Designing a minibinder against YigI

The target is the bacterial medium/long-chain acyl-CoA thioesterase YigI.

Target sequence: MSLTDDFKWVMNAPFLKLLGLEAVGVESGKVVSRLTVREDHHQQNGYVHAGVVGTMADHTAGAASATVMAEGFMPLTIEFKVNLLRPAVGRALVCEAKVLKAGKAVTVAESEVFAEDDNGEHKLVAKATVTLAVVPRR

Starting binder: GEYVPIEDDDNDDFGEALAYYDDDGKKEATILYNATRLDPTKGPYLAVVVSDNNPDGVILYADTLDEIKALVEAAL

Predicted starting complex, target first:
């Protein structure tokens, strides 16, 4: 599988560098990302901030969507819903995103965010459905 | 400019999308009908505009097709 310039552009966003979010698995219609948890990801009670979880879910879905878009197009999120299912506690977060439907105008994707504990065990902490427009990349 | 249906798109939840092309044939917007929209306070028509005045993209909402077309043209 070859990565497109559009996919690489999506994963090279400065905000992802700020968060430390990286792609660790890529195939057509599916992306796995990982974020090593840092102190500055936390909210007041010591859980990973919901904003970090939500960003991870949205961006990983966008990256998955980019793998099925024609060259010269990029995903632009129209809307997404995140269900926060458990407190995000662990050494890392892992997001698995997959494309559910790839249309010419709209792609729908799904993200699952897991917290990884010190033993490498995963618990589902969030699930999102993401609706993305297919737009020309400038 | 010209609005053209995007054919062979099987996104049932959004109906048939309209692409807007400028006089040079450049695609600058897509209009969709979002039947399953999460925010019911927004109108069901939405447009995604990527244009000279909105190079990073903007999303606009309206209650009717005529209204969303007017918003698209104002955002170009």

All structures and binding outcomes here are computed predictions, with no affinity measurements behind them.

1. The starting binder is our first baseline, and this mutant edits it with K27R, L38G and I59V. Binder loop residue Lys27 grazes target Val134 and Pro136, loop residue Leu38 meets target Glu79 through packing and a backbone hydrogen bond, and strand residue Ile59 rests against target Ile78. Bottom line: predicted binding is essentially unaffected, and the baseline stays. Arg27 lies against Pro136 and hydrogen-bonds to the Val134 backbone, while the smaller Gly38 and Val59 give up most of their contact. Binder Asn34 also loses its hydrogen bond to Glu79. Gains and losses may cancel.

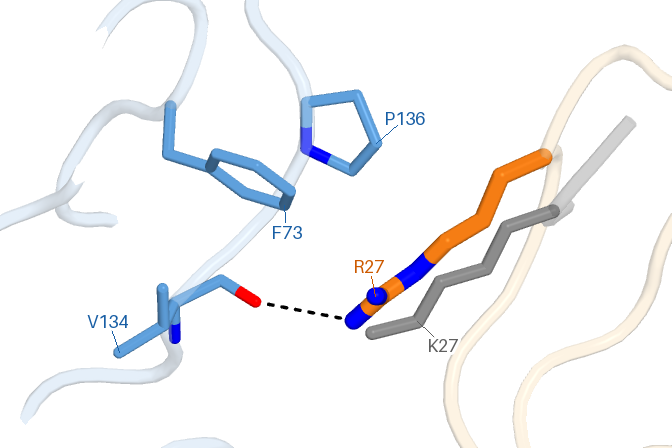
K27R near target Phe73, Val134 and Pro136, with the old side chain gray, the new one orange and target residues blue. Only one of the repeated predictions is pictured each time, with dashes for its possible hydrogen bonds; the text follows the consensus of the predictions, so the two can differ.

2. E7A and F14V shorten two binder loop residues. Glu7 makes a backbone hydrogen bond to target Lys104, and Phe14 covers target Val106 and Thr131. This mutant versus the baseline: predicted to be weaker, so it is dropped. No reliable complex emerges. Alanine can still make a backbone bond, whereas valine cannot span the surface a phenyl ring does, so F14V is the likelier cause, though neither edit is tested alone.

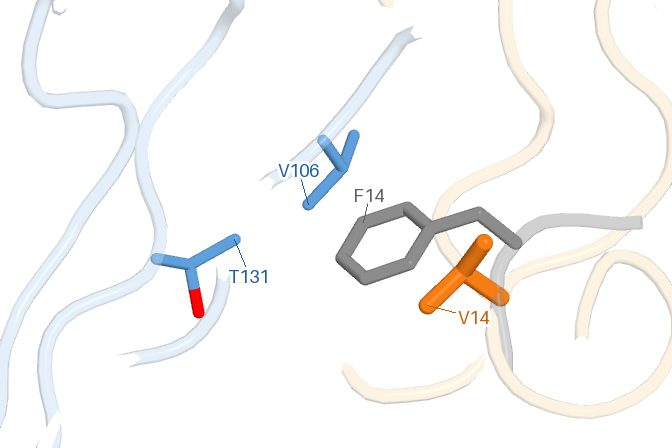
F14V beside target Val106 and Thr131.

3. Next come D9H and L46S. The binder's Asp9 sits in a loop without lasting target contact, and its strand residue Leu46 leans on target Ile78. The change seems to hurt predicted binding and is discarded. The binder's placement becomes uncertain. A small, polar serine probably makes a poor partner for the hydrophobic Ile78, although His9 may contribute too.

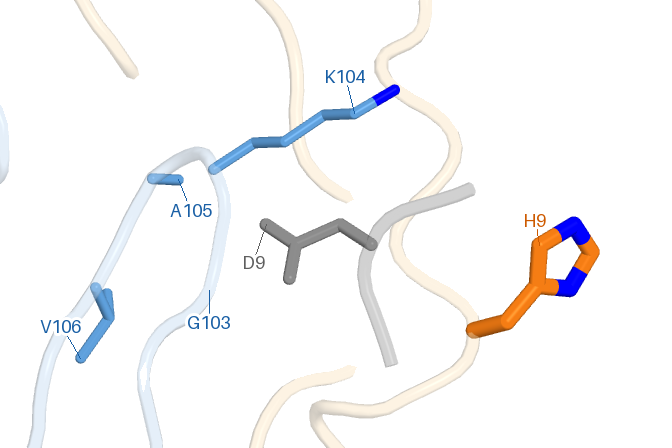
D9H, laid onto the earlier design's pose, near target Gly103 to Val106.

4. This mutant carries L32K, R37K and P55D. Binder strand residue Leu32 contacts target Val106, while in the binder's loops Arg37 brushes target Glu79 and Pro55 meets target Arg138. Bottom line: poorer predicted binding, and the baseline stands. With no dependable model of the complex, we can only infer a cause. Lys32 puts a charge at a hydrophobic strand position, and removing the proline may loosen its loop.

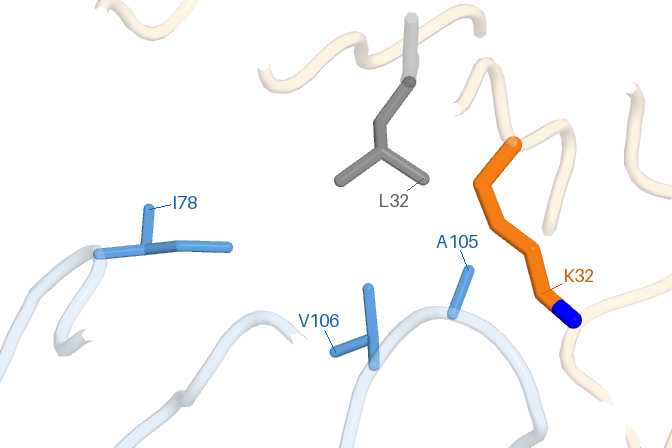
L32K near target Ile78, Ala105 and Val106.

5. Here D9Y joins R37K and P55N, all in binder loops. Asp9 has no regular partner, Arg37 just reaches target Glu79, and Pro55 lies against target Arg138. Against the baseline, the prediction is weaker, and the edits are set aside. Again the docking is unresolved. Each of these positions has now been changed in two losing mutants, but the overlap prevents us from singling one out.

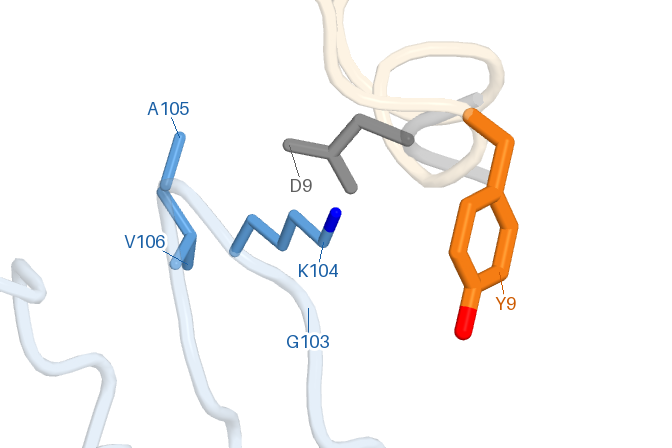
D9Y near target Gly103, Lys104, Ala105 and Val106.

6. K27F, D39K and D56E alter binder loop residues with only glancing contacts: Lys27 with target Val134 and Pro136, Asp39 with target Glu79, and Asp56 with target Leu76. The change seems to do nothing to predicted binding, so we keep the baseline. Phe27 settles against target Phe73 and Pro136 and makes a backbone hydrogen bond to target Arg138. Glu56 remains marginal, and Lys39 finds no partner despite the nearby acid. Binder Asn34 and Leu38 lose their bonds to Glu79, perhaps offsetting what the ring adds.

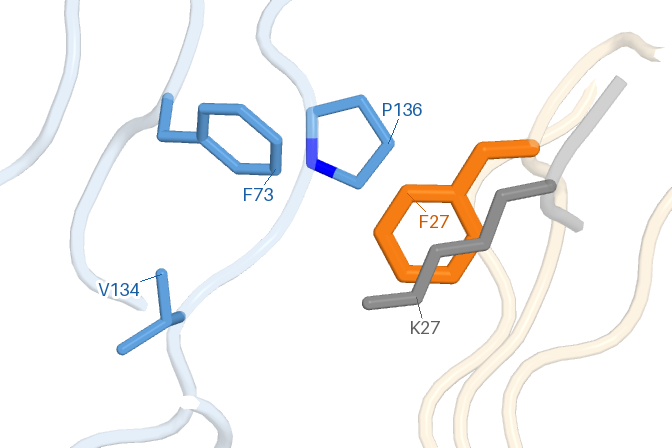
K27F beside target Phe73, Val134 and Pro136.

7. D8Y, L38F and L46W put three aromatic residues into the binder. Asp8 skims target Lys104, Leu38 holds target Glu79, and Leu46 contacts target Ile78. Bottom line: binding is predicted to be poorer, and nothing is kept. The complex cannot be modelled with confidence. The rings may crowd the interface, and Tyr8 also removes a negative charge near a lysine. Both a much smaller and a much larger residue at position 46 have now appeared in losing mutants.

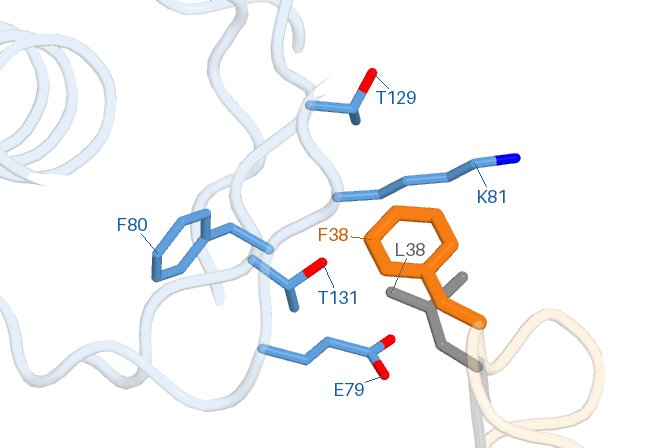
L38F near target Glu79, Phe80, Lys81 and Thr131.

8. The edits are N11Q, N34H and V48W. In the binder's loops, Asn11 lightly touches target Lys101 and Val106, and Asn34 hydrogen-bonds to target Glu79. Its strand residue Val48 sits against target Ala133 and Val135. This mutant versus the baseline: about equivalent in the prediction, so the baseline remains. Trp48 keeps valine's partners and extends to target Ile78, Ala105 and Val106. His34 rests on Glu79 without the bond, and Gln11 stays peripheral. Binder Asp52 gains a salt bridge to target Arg138, but binder Leu32 and Pro55 lose their contacts. The large ring may be replacing existing packing as much as adding to it.

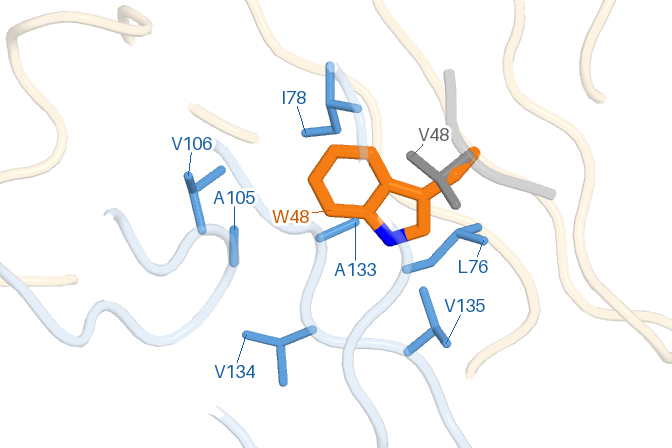
V48W among target Leu76, Ile78, Ala105, Val106, Ala133 and Val135.

9. Consider K27Q with I59L. Binder Lys27 is at the fringe of target Val134 and Pro136, and binder Ile59 rests against target Ile78. The change seems to help predicted binding, and this mutant becomes the baseline. Gln27 packs against Pro136, Leu59 makes only light contact along target Leu76 to Ile78, and binder Asp52 forms a salt bridge with target Arg138. The contacts explain the gain only partly, since Pro136 packing and this salt bridge each appeared earlier without a net benefit.

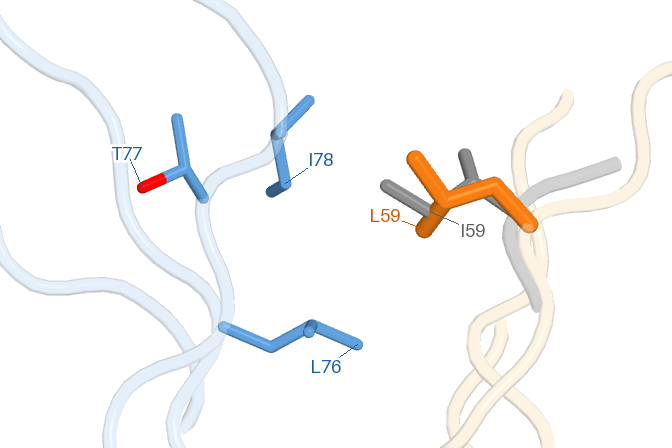
I59L beside target Leu76, Thr77 and Ile78.

10. L32D, L38F and S51E are made on the new baseline. Binder Leu32 contacts target Val106, Leu38 is backbone-bonded to target Glu79, and the loop residue Ser51 grazes target Arg138. Bottom line: far poorer predicted binding, so the mutant is dropped. No trustworthy binding arrangement is found. As in mutant 4, a charge at position 32 may disturb the binder's strand or its hydrophobic surroundings. Phe38 also recurs from a losing mutant, so the blame stays shared.

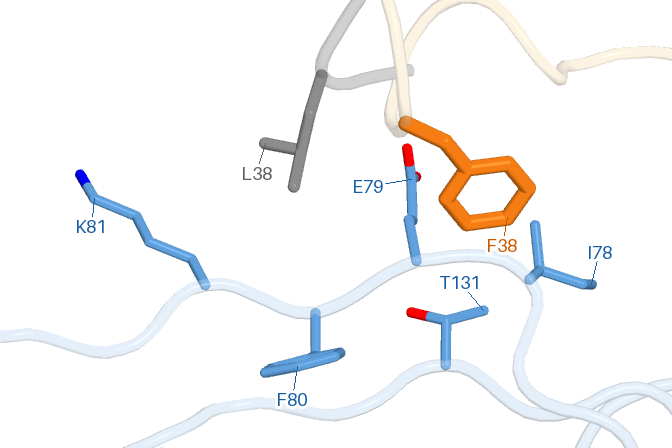
L38F, laid onto the earlier design's pose, near target Ile78, Glu79, Phe80 and Lys81.

11. R37M and S51D replace binder loop residues that lie just within reach of target Glu79 and Arg138, respectively. Compared with the baseline, this mutant is predicted to be weaker and is not kept. Met37 leaves the target, and Asp51 forms no salt bridge with Arg138. Binder Asn34 and Leu38 lose their hydrogen bonds to Glu79, and binder Phe14 shifts from target Thr131 toward Val108. Arg37 may help position its loop, although those bonds were also lost in mutants 1 and 6 without a net cost.

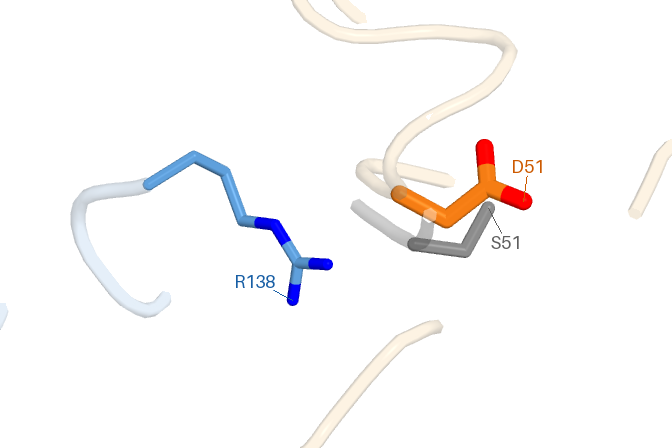
S51D beside target Arg138.

12. This mutant combines D10E, N11D and A17V, all at binder loop positions. Asp10 makes a backbone hydrogen bond to target Lys101, Asn11 brushes that same lysine, and Ala17 skims target Ala105. The change seems to help in the prediction, and all three edits enter the baseline. Glu10 keeps the bond and adds packing with target Lys101 and Ala102. Asp11 hydrogen-bonds to the backbone of target Lys104, Ala105 and Val106, and Val17 presses against Ala105. Binder Asp13 gains a salt bridge to Lys101, while binder Leu32 loses its Val106 contact. A carboxylate is well suited to accepting bonds from a loop's backbone NH groups, which makes Asp11 a plausible contributor, though it is not isolated.

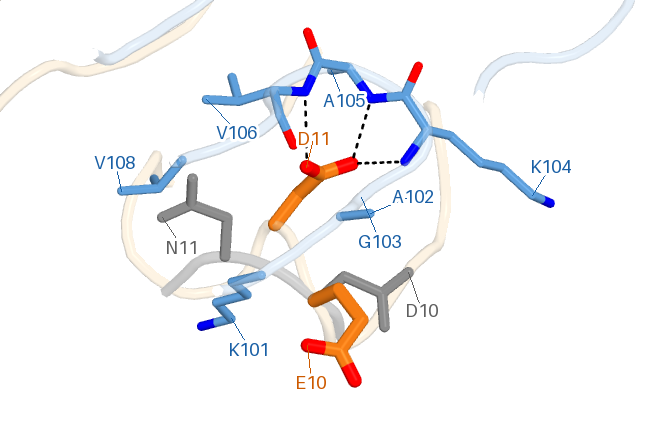
N11D and D10E along target Lys101 to Val106.

13. Now take E7D, E10D and S51A. Binder Glu7 grazes target Lys104, Glu10 engages target Lys101 and Ala102, and Ser51 is at the edge of target Arg138. Bottom line: poorer predicted binding, and the baseline holds. Asp10 retains the backbone bond but loses the packing, suggesting that glutamate's extra methylene is useful. Ala51 stays marginal. New backbone bonds, from binder Asp7 to Lys104 and from binder Gln27 and Val50 to Arg138, evidently do not compensate.

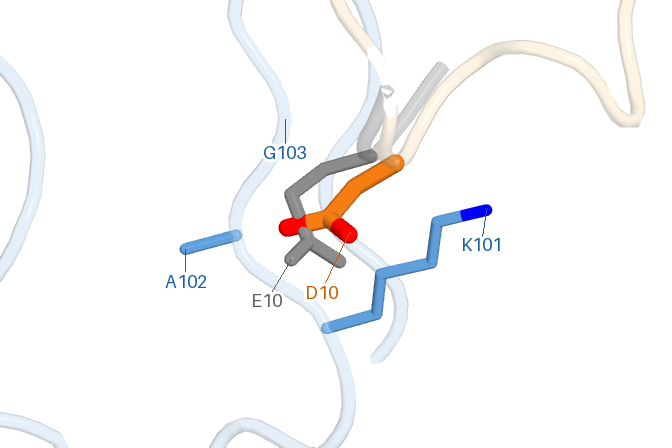
E10D beside target Lys101, Ala102 and Gly103.

14. The next edits are D12A, Q27Y and V50K. Binder loop residue Asp12 has no lasting target contact, Gln27 lies against target Pro136, and strand residue Val50 meets target Val135. This mutant versus the baseline: predicted to be stronger, so it takes over. Tyr27 covers both Val135 and Pro136, and Lys50 hydrogen-bonds to the backbone of target Pro136 and Arg137. Binder Val48 trades Val135 for target Leu76, while Ala12 remains out of contact. Lysine's long arm can bring an amino group to exposed carbonyls, which valine cannot do. The ring and the lysine may cooperate, since Phe27 brought no net gain in mutant 6.

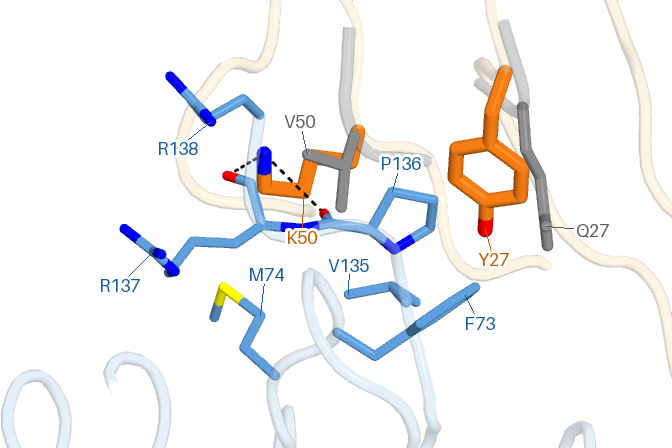
V50K and Q27Y near target Phe73 and Val135 to Arg138.

15. I6W and V48L enlarge two hydrophobic binder residues. Ile6, in a loop, contacts target Lys104 and Ala105, and Val48 contacts target Leu76 and Ala133. The change seems to hurt predicted binding greatly and is discarded. Trp6 reaches additionally to target Phe73 and Val134, and Leu48 swaps Ala133 for Val135. Meanwhile binder Lys50 loses its backbone partners, and binder Leu46 parts from target Ile78. The new side chains probably shift the binder off these supports. Size at position 48 alone is an incomplete explanation, as tryptophan was tolerated there on an earlier baseline.

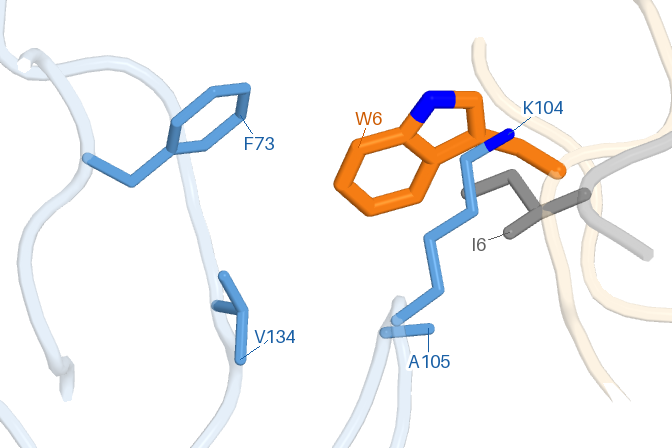
I6W near target Phe73, Lys104, Ala105 and Val134.

16. D8Q, N34V and R37V change three polar residues in binder loops. Asp8 now lies against target Lys104 and hydrogen-bonds to its backbone, Asn34 bonds to target Glu79, and Arg37 grazes Glu79. Bottom line: far poorer predicted binding, and the baseline is retained. The binder has no well-defined position on the target. Gln8 removes a charge beside a lysine, and the valines put nonpolar, branched side chains near an acid. Losing the Asn34 bond is unlikely to be the whole cause, given mutants 1, 6 and 8.

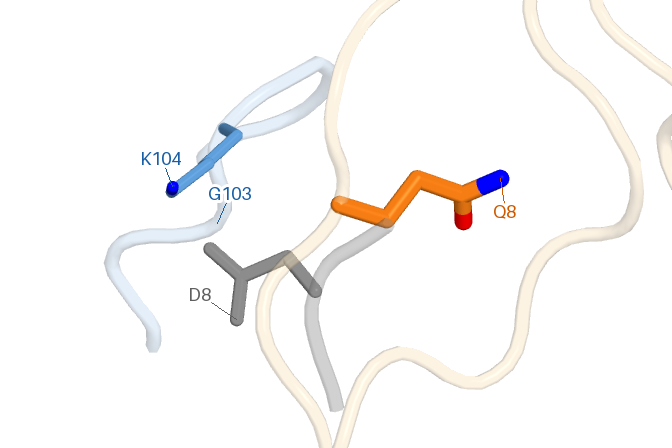
D8Q beside target Gly103 and Lys104.

The best design overall is mutant 14, carrying D10E, N11D, D12A, A17V, K27Y, V50K and I59L relative to the start. It is predicted to bind far better than the starting binder, with a confidently modelled interface.

Final binder: GEYVPIEDDEDADFGEVLAYYDDDGKYEATILYNATRLDPTKGPYLAVVKSDNNPDGVLLYADTLDEIKALVEAAL

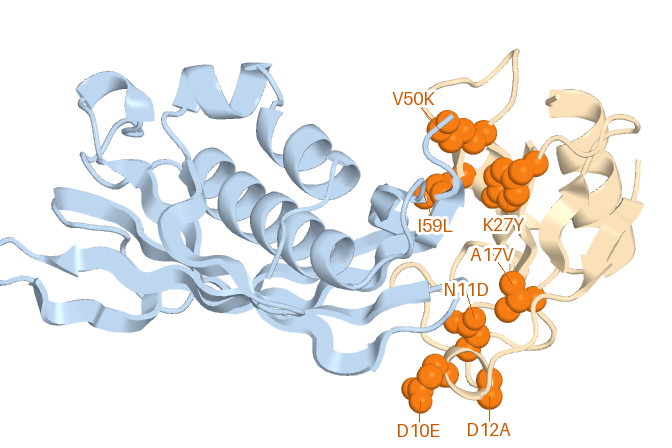
The final complex, with the target pale blue, the binder pale orange and side chains that differ from the start shown as orange spheres.

What does YigI want from a binder? Because edits always came in groups, the preferences at single positions remain inferences. Along target Lys101 to Val106, the predictions favor an acidic binder loop: Asp8 and Asp11 for backbone hydrogen bonds, the longer Glu10 for packing, and Asp13 for a salt bridge to Lys101. Hydrophobic binder residues accompany it, with Ile6 and Val17 at target Ala105 and the Phe14 ring over target Val106 and Thr131.

On the target's strands, the predictions favor moderately sized aliphatic side chains: binder Leu46 and Leu59 against Ile78, and binder Val48 against Leu76 and Ala133. Target Glu79 is met by binder Asn34 and Leu38, though their bonds appear less essential. At the target's C-terminal end, the favored pair is binder Tyr27 over Val135 and Pro136, with Lys50 donating hydrogen bonds to the backbone.

The predictions argue against a charge at binder position 32, phenylalanine at 38, shrinking Phe14, and enlarging Ile6 and Val48 together. Every mutant replacing binder Asp8, Asp9, Arg37, Leu46, Ser51 or Pro55 also fared worse, so even residues with little target contact deserve caution. Added bulk appears useful only when the existing supports stay in place.